# Varying a minibinder against ribosomal protein bS6

The target, small ribosomal subunit protein bS6: MNRYETVFIMTPVLSAEQVAETVEKYRAVILKNGGKTIHEDAWGLKKLAYPIQKKSTGFYHLIEWEAEGTAVLPFETEFRRDERILRFLTTAMDKHHVAYAESRRDKSNRKAEPKAEAEVVVEAPAKAPASKEDGSKTEAKA

The starting binder, 66 residues long: SAAERERRYAYYTRMELTLFVRIRRLKRRIAAAGSASPAERRLLRRMERGYEEGERRAAEVEAEED

Modelled complex:
């Protein structure tokens, strides 16, 4: 059993009921694959910084869930073929990340830590990630 | 190549969505505290720029066809 965090953006053309139905689909996919939902954040409709598929807004939702690693592929396959989903990301959570997420949700733990825990990925890489193997060799065409 | 394009898309989507979540959490902390320090405002601006860059770059990759 591994802990995962999936954030996704749904198309703004959905009604509130359709948003709920979409989220319920993904809860059901998690259950079908032997997993369970741990926590969700529904951030609602937000303006996109840059249009996605000609949309300037989207519904942001996060599901924290737990399953065997074999559940990730079918889960993400559903996202890829779902026209209602503009983008998504699944991240595997380690024990430190899990402990921090649990403490953040506990209201009794509101003593803020005044440390720079948001050490960030804002440092854009100097270049896009490249393939590890240097392309000095010819590859077979797919 | 298609694999290379997919890796870049995943990288920028990860950047975008990771930063979105962090921005929302920082804003919630600021709202609970009632104000943001100058350091928190600078951090928030940096994260928002990174989020915008990730979103833009991911969109650029989606538009590529090689």
């Amino acid at each position: 059993m591994n802990r995962y965090e999936t954030v996704f953006i749904m198309t703004p053309v959905l009604s509130a009921e359709q948003v709920a139905e979409t989220v319920e689909k993904y809860r059901a996919v998690i259950l079908k694959n032997g997993g369970k939902t741990i926590h969700e954040d529904a951030w609602g409709l937000k303006k996109l910084a840059y249009p996605i598929q000609k949309k300037s807004t989207g519904f942001y939702h996060l599901i924290e869930w737990e399953a065997e690693g074999t559940a990730v592929l079918p889960f993400e396959t559903e996202f890829r073929r779902d026209e209602r989903i503009l983008r998504f990301l699944t991240t595997a959570m380690d024990k430190h990340h899990v402990a921090y997420a649990e403490s953040r949700r506990d209201k009794s733990n509101r003593k803020a830590e005044p440390k720079a825990e948001a050490e960030v990925v804002v440092e854009a890489p100097a270049k896009a990630p490249a393939s590890k193997e240097d392309g000095s060799k010819t590859e077979a065409k797919a | 190549s298609a694999a290379e394009r997919e890796r870049r898309y995943a990288y920028y989507t990860r950047m975008e969505l990771t930063l979105f979540v962090r921005i929302r959490r920082l804003k919630r902390r600021i709202a609970a505290a009632g104000s943001a320090s100058p350091a928190e405002r600078r951090l928030l601006r940096r994260m928002e720029r990174g989020y915008e860059e990730g979103e833009r770059r991911a969109a650029e990759v989606e538009a590529e066809e090689d």

The binder's first helix lay across the target's strands, meeting a hydrophobic patch of Val7, Ile9, Trp43, Tyr60, Leu62, Phe88 and Leu89, with charged Asp41, Lys46 and Arg87 nearby. Its second helix met the target loop containing Ala49 and Tyr50.

Every structure and outcome here reflects a model's prediction rather than a laboratory measurement. Each mutant was built from and compared with the best design so far, called the template.

## R22L and E52Y

R22L with E52Y ranked worse than the start. Binder Arg22 had grazed target Val120 and Val121, while binder Glu52 had rested against target Ala49. The mutant could not be placed reliably, leaving the cause unclear.

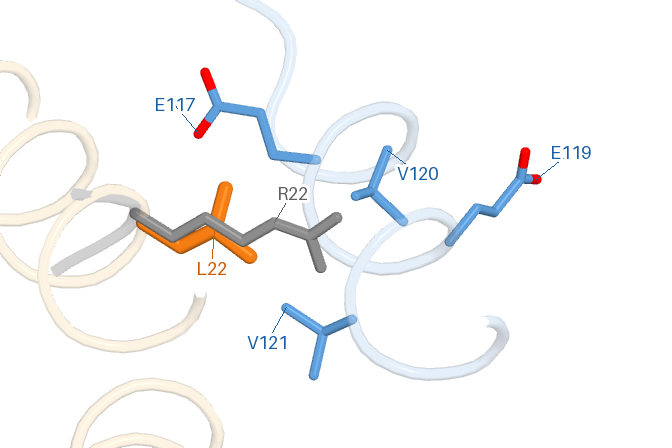
R22L near target Val120 and Val121, with the old side chain gray, the new one orange and target residues blue. The close-ups each come from a single predicted structure, whose polar contacts are dashed; the description keeps to bonds found in a majority of the models.

## T18F and L19R

Combining T18F and L19R brought a large predicted loss. On the first helix, Thr18 had brushed target Leu89, and binder Leu19 had leaned on target Val122. Added bulk or a charge beside valine may have been unwelcome, but no dependable pose emerged to show it.

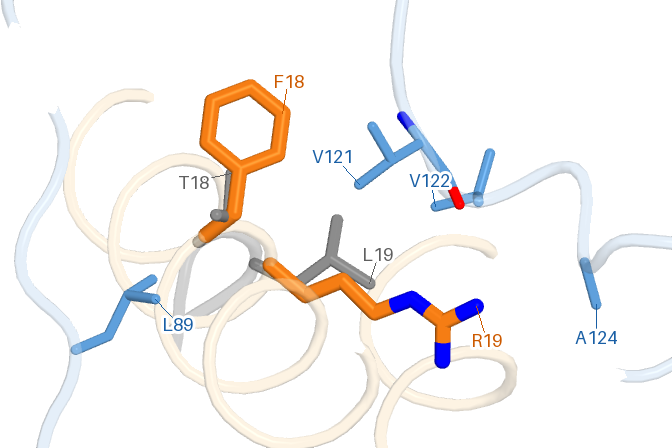
T18F and L19R laid onto the template's pose, near target Leu89 and Val122.

## E16S and Y51E

With E16S and Y51E, the modelled interface improved greatly, and this mutant became the template. Binder Ser16 gave up glutamate's salt bridge to target Arg87. Binder Tyr51 had touched target Ala49 and hydrogen-bonded to Tyr60, whereas its replacement only skimmed Tyr60. Elsewhere, binder Arg25 reached target Arg104 and binder Leu43 reached target Ala118. The contacts lost at the mutated positions do not explain the gain.

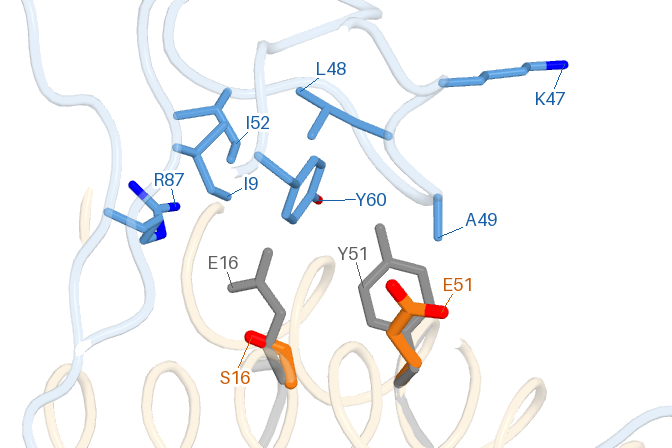
Y51E and E16S with target Ala49, Tyr60 and Arg87.

## Y11I and E55Q

Y11I plus E55Q ranked better and was carried forward. Binder Ile11 lacked tyrosine's contacts with target Ala128 and Pro129, and the shifted pose separated binder Leu43 from target Ala118. Binder Gln55 kept glutamate's hydrogen bonds to the backbone of target Ala49 and Tyr50, and added packing against Tyr50. A neutral amide may suit that loop, though neither mutation was tested alone.

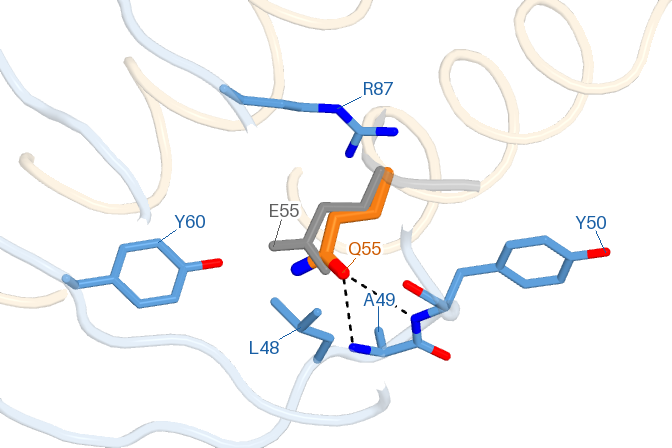
E55Q beside target Ala49 and Tyr50, with the old binder laid onto the new pose.

## R24Q and R28E

R24Q and R28E gave a predicted gain, making this the new template. Binder Gln24 stayed against target Trp43 while shedding a positive charge near Lys46, plausibly easing repulsion. Binder position 28, however, traded a salt bridge with target Asp41 for a like-charge pairing. As the pose moved, binder Arg25 switched its salt bridge from target Glu5 to Asp41 and settled against Trp43, perhaps compensating. Binder Glu51 also met target Ala49.

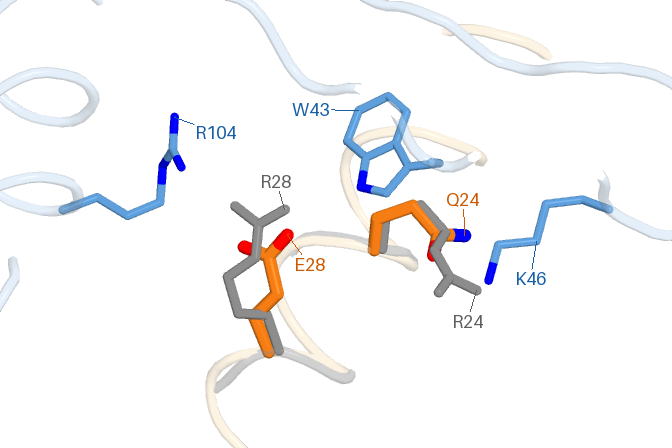
R24Q and R28E near target Trp43, Lys46 and Arg104, with the old binder laid onto the new pose.

## T18Y and E51L

The T18Y and E51L mutant ranked far worse. Binder Tyr18 made only glancing contact with target Leu89 and Pro129, little more than threonine had. Binder Leu51 lost target Ala49, and binder Gln55 slipped off target Ile52. Both aromatics tried at position 18 accompanied large losses, suggesting a poor fit without isolating it.

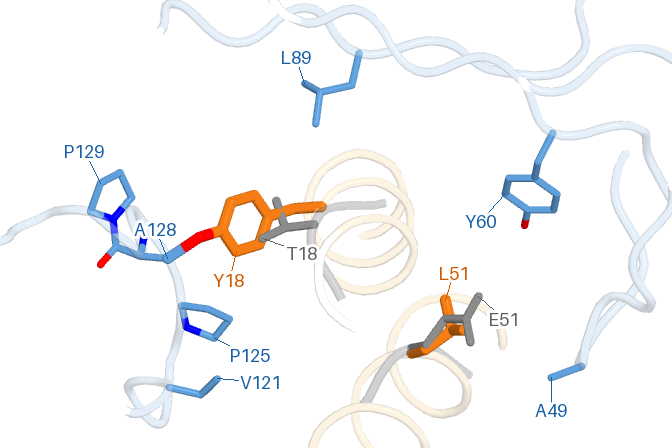
T18Y and E51L with target Ala49, Leu89 and Pro129.

## E53F and A59G

E53F with A59G was predicted to be harmless but no improvement, so the template stayed. Binder position 53 had no lasting target contact with either side chain. Binder Gly59 lost alanine's contact with target Tyr50 and only grazed Arg87, suggesting that the methyl group was dispensable.

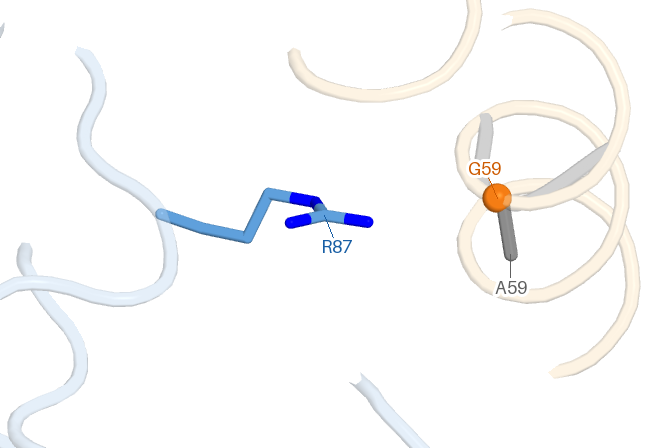
A59G near target Arg87, with the old binder laid onto the new pose.

## R25M and E52K

The modelled interface deteriorated sharply with R25M and E52K. Binder Arg25 had formed a salt bridge with target Asp41 and touched Trp43, Glu117 and the like-charged Arg104. Methionine kept only Arg104, and binder Val21 lost target Leu62, among other contacts. Binder Lys52 still met target Ala49, so position 25 seems the likelier cause.

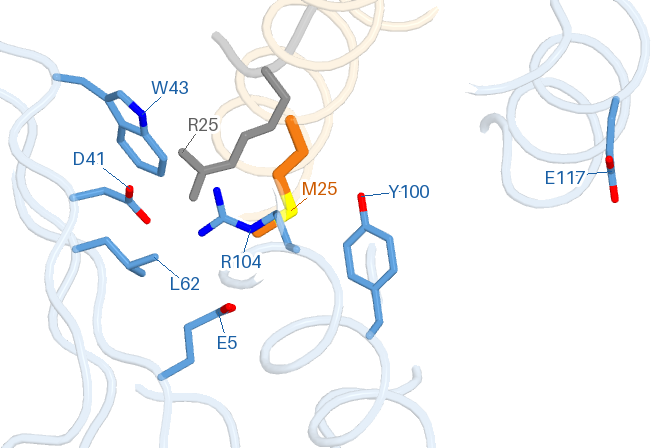
R25M among target Asp41, Trp43, Arg104 and Glu117.

## Y12W and R22Y

Y12W and R22Y left the ranking about level and were not kept. Binder Trp12 brushed target Lys127, where tyrosine had made no stable contact. Binder position 22 went from skimming target Glu117 to resting on Val120. These peripheral contacts apparently added little.

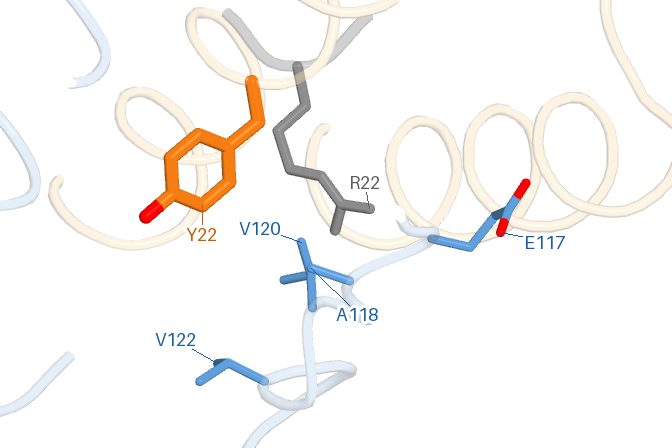
R22Y near target Glu117 and Val120.

## L17V and F20I

Together, L17V and F20I were predicted to be very harmful. Binder Leu17 had reached target Val7, Ile9, Arg87, Phe88 and Leu89, but valine retained only Val7 and Leu89. Binder Phe20 had spanned target Trp43 and Tyr60, and isoleucine lost Trp43. These smaller, beta-branched side chains probably underfilled the hydrophobic patch. Binder Val21, Arg25 and Gln55 lost contacts too.

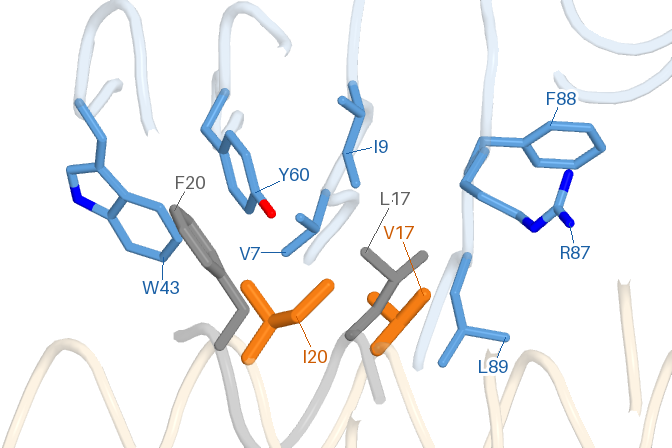
L17V and F20I with target Val7, Ile9, Trp43, Tyr60 and Leu89.

## E4D and Q55I

E4D plus Q55I made little predicted difference, and the template was retained. Binder position 4 had no persistent target contact either way. Binder Ile55 could not form glutamine's hydrogen bonds to the target backbone, yet still nestled against target Ala49, Tyr50 and Ile52. Hydrophobic packing may have made up the difference.

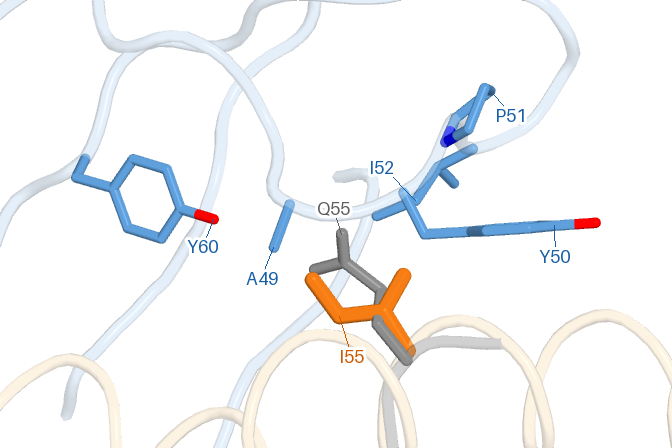
Q55I beside target Ala49, Tyr50 and Ile52, with the old binder laid onto the new pose.

## R56Y and R57P

A large predicted loss followed R56Y and R57P. Binder Arg56 had lain against target Tyr50, while binder Arg57 had no regular partner. The mutant's placement was uncertain, but proline lacks a backbone amide hydrogen and may have disrupted the second helix.

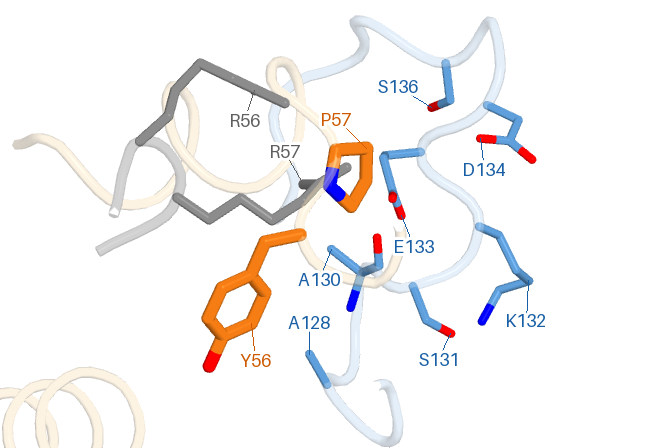
R56Y and R57P laid onto the template's pose, with target Ala128, Lys132 and Glu133.

## R8F and E28V

R8F with E28V ranked far worse. Binder Arg8 had made no consistent target contact, and binder Glu28 had sat near the like charge of target Asp41. No reliable pose was found, and those old contacts do not explain the loss.

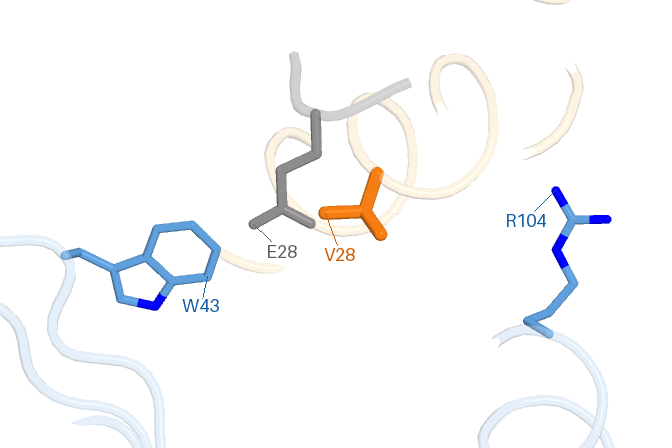
E28V near target Trp43 and Arg104.

## E52W and R56V

The mutant carrying E52W and R56V was predicted to bind more weakly. Binder Trp52 kept target Ala49 and added Tyr50, while binder Val56 preserved arginine's contact with target Tyr50. The pose shifted, but the contacts offer no clear cause.

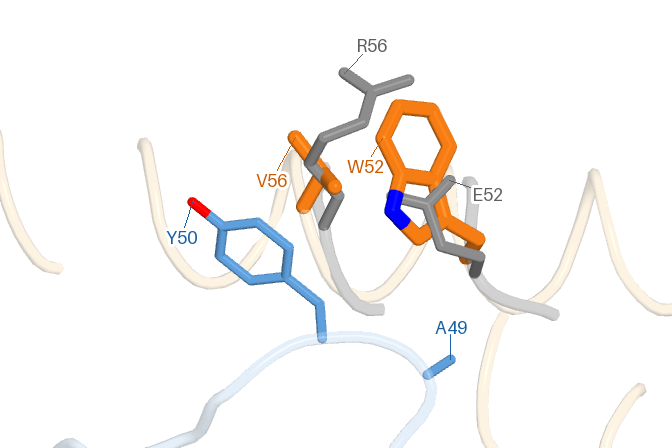
E52W and R56V beside target Ala49 and Tyr50.

## L17F and R25F

L17F and R25F produced a steep predicted loss. They replaced the binder's leucine on the hydrophobic patch and its arginine paired with target Asp41, and left no trustworthy pose. Phenylalanine might crowd the first site and cannot form a salt bridge at the second.

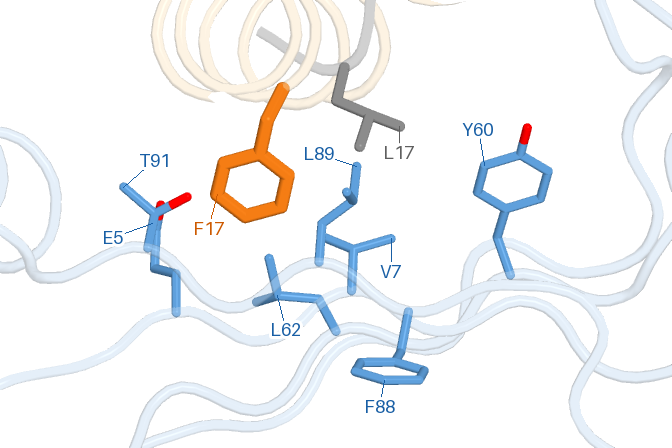
L17F among target Val7, Phe88 and Leu89.

## R14I and R25H

With R14I and R25H, the design was predicted to bind far more weakly. Binder Ile14 kept target Leu89 and added Pro125 and Ala128. Binder His25, like methionine earlier, held only target Arg104, again suggesting that arginine's reach and charge mattered.

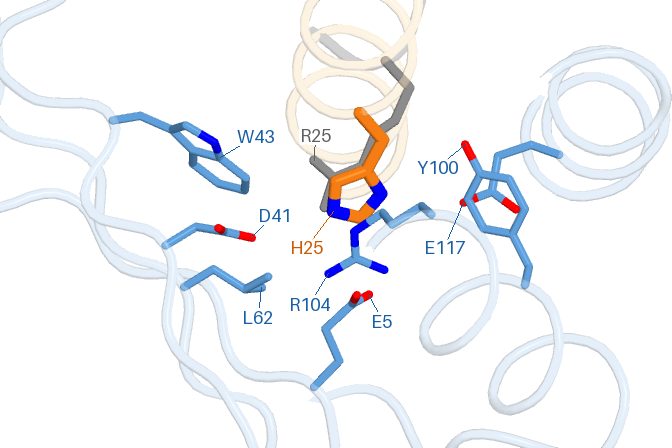
R25H among target Asp41, Trp43 and Arg104.

## F20V and Q55K

F20V and Q55K made the modelled interface deteriorate badly. Binder Phe20 had covered target Trp43 and Tyr60, and binder Gln55 had hydrogen-bonded to the target loop. The mutant could not be positioned with confidence. Losing the aromatic ring is a plausible cause, although lysine's charge may have contributed.

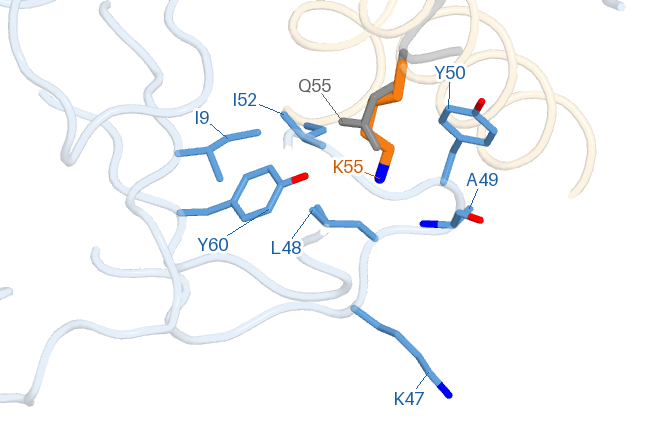
Q55K near target Ala49, Tyr50 and Ile52.

## What bS6 wants from a binder

The best design carried Y11I, E16S, R24Q, R28E, Y51E and E55Q. It ranked far better than the start, with a confidently predicted interface.

Its sequence: SAAERERRYAIYTRMSLTLFVRIQRLKERIAAAGSASPAERRLLRRMERGEEEGQRRAAEVEAEED

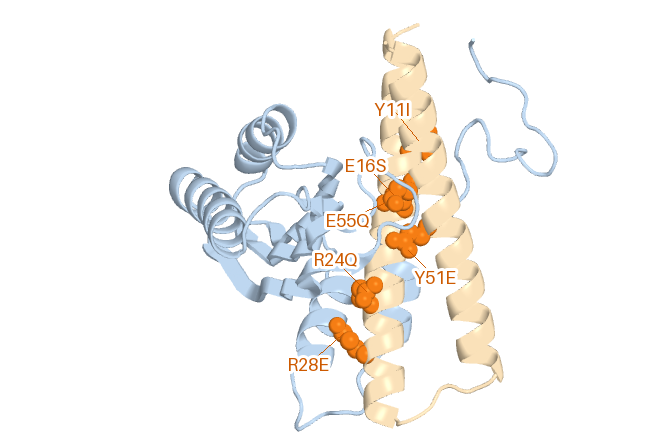
The final complex, with the target pale blue, the binder pale orange and side chains that differ from the start as orange spheres.

The predictions favor a hydrophobic face on the binder's first helix: leucine at 17 over target Val7, Ile9, Phe88 and Leu89, phenylalanine at 20 across target Trp43 and Tyr60, and valine at 21 against target Val7, Trp43 and Leu62. Beside it, they favor arginine at 25 to pair with target Asp41, and neutral glutamine at 24 near target Lys46.

On the second helix, glutamine at 55 suited the target's Ala49 and Tyr50 loop, and isoleucine appeared comparable. The best design also had glutamate at 51 and 52 against target Ala49, and at 62 in a salt bridge with target Arg87.

Because mutations came in pairs, individual blame remains an inference. Still, the predictions argue against resizing binder Leu17, shrinking Phe20, replacing Arg25 or Glu52, placing aromatics at 18, and putting proline inside a helix.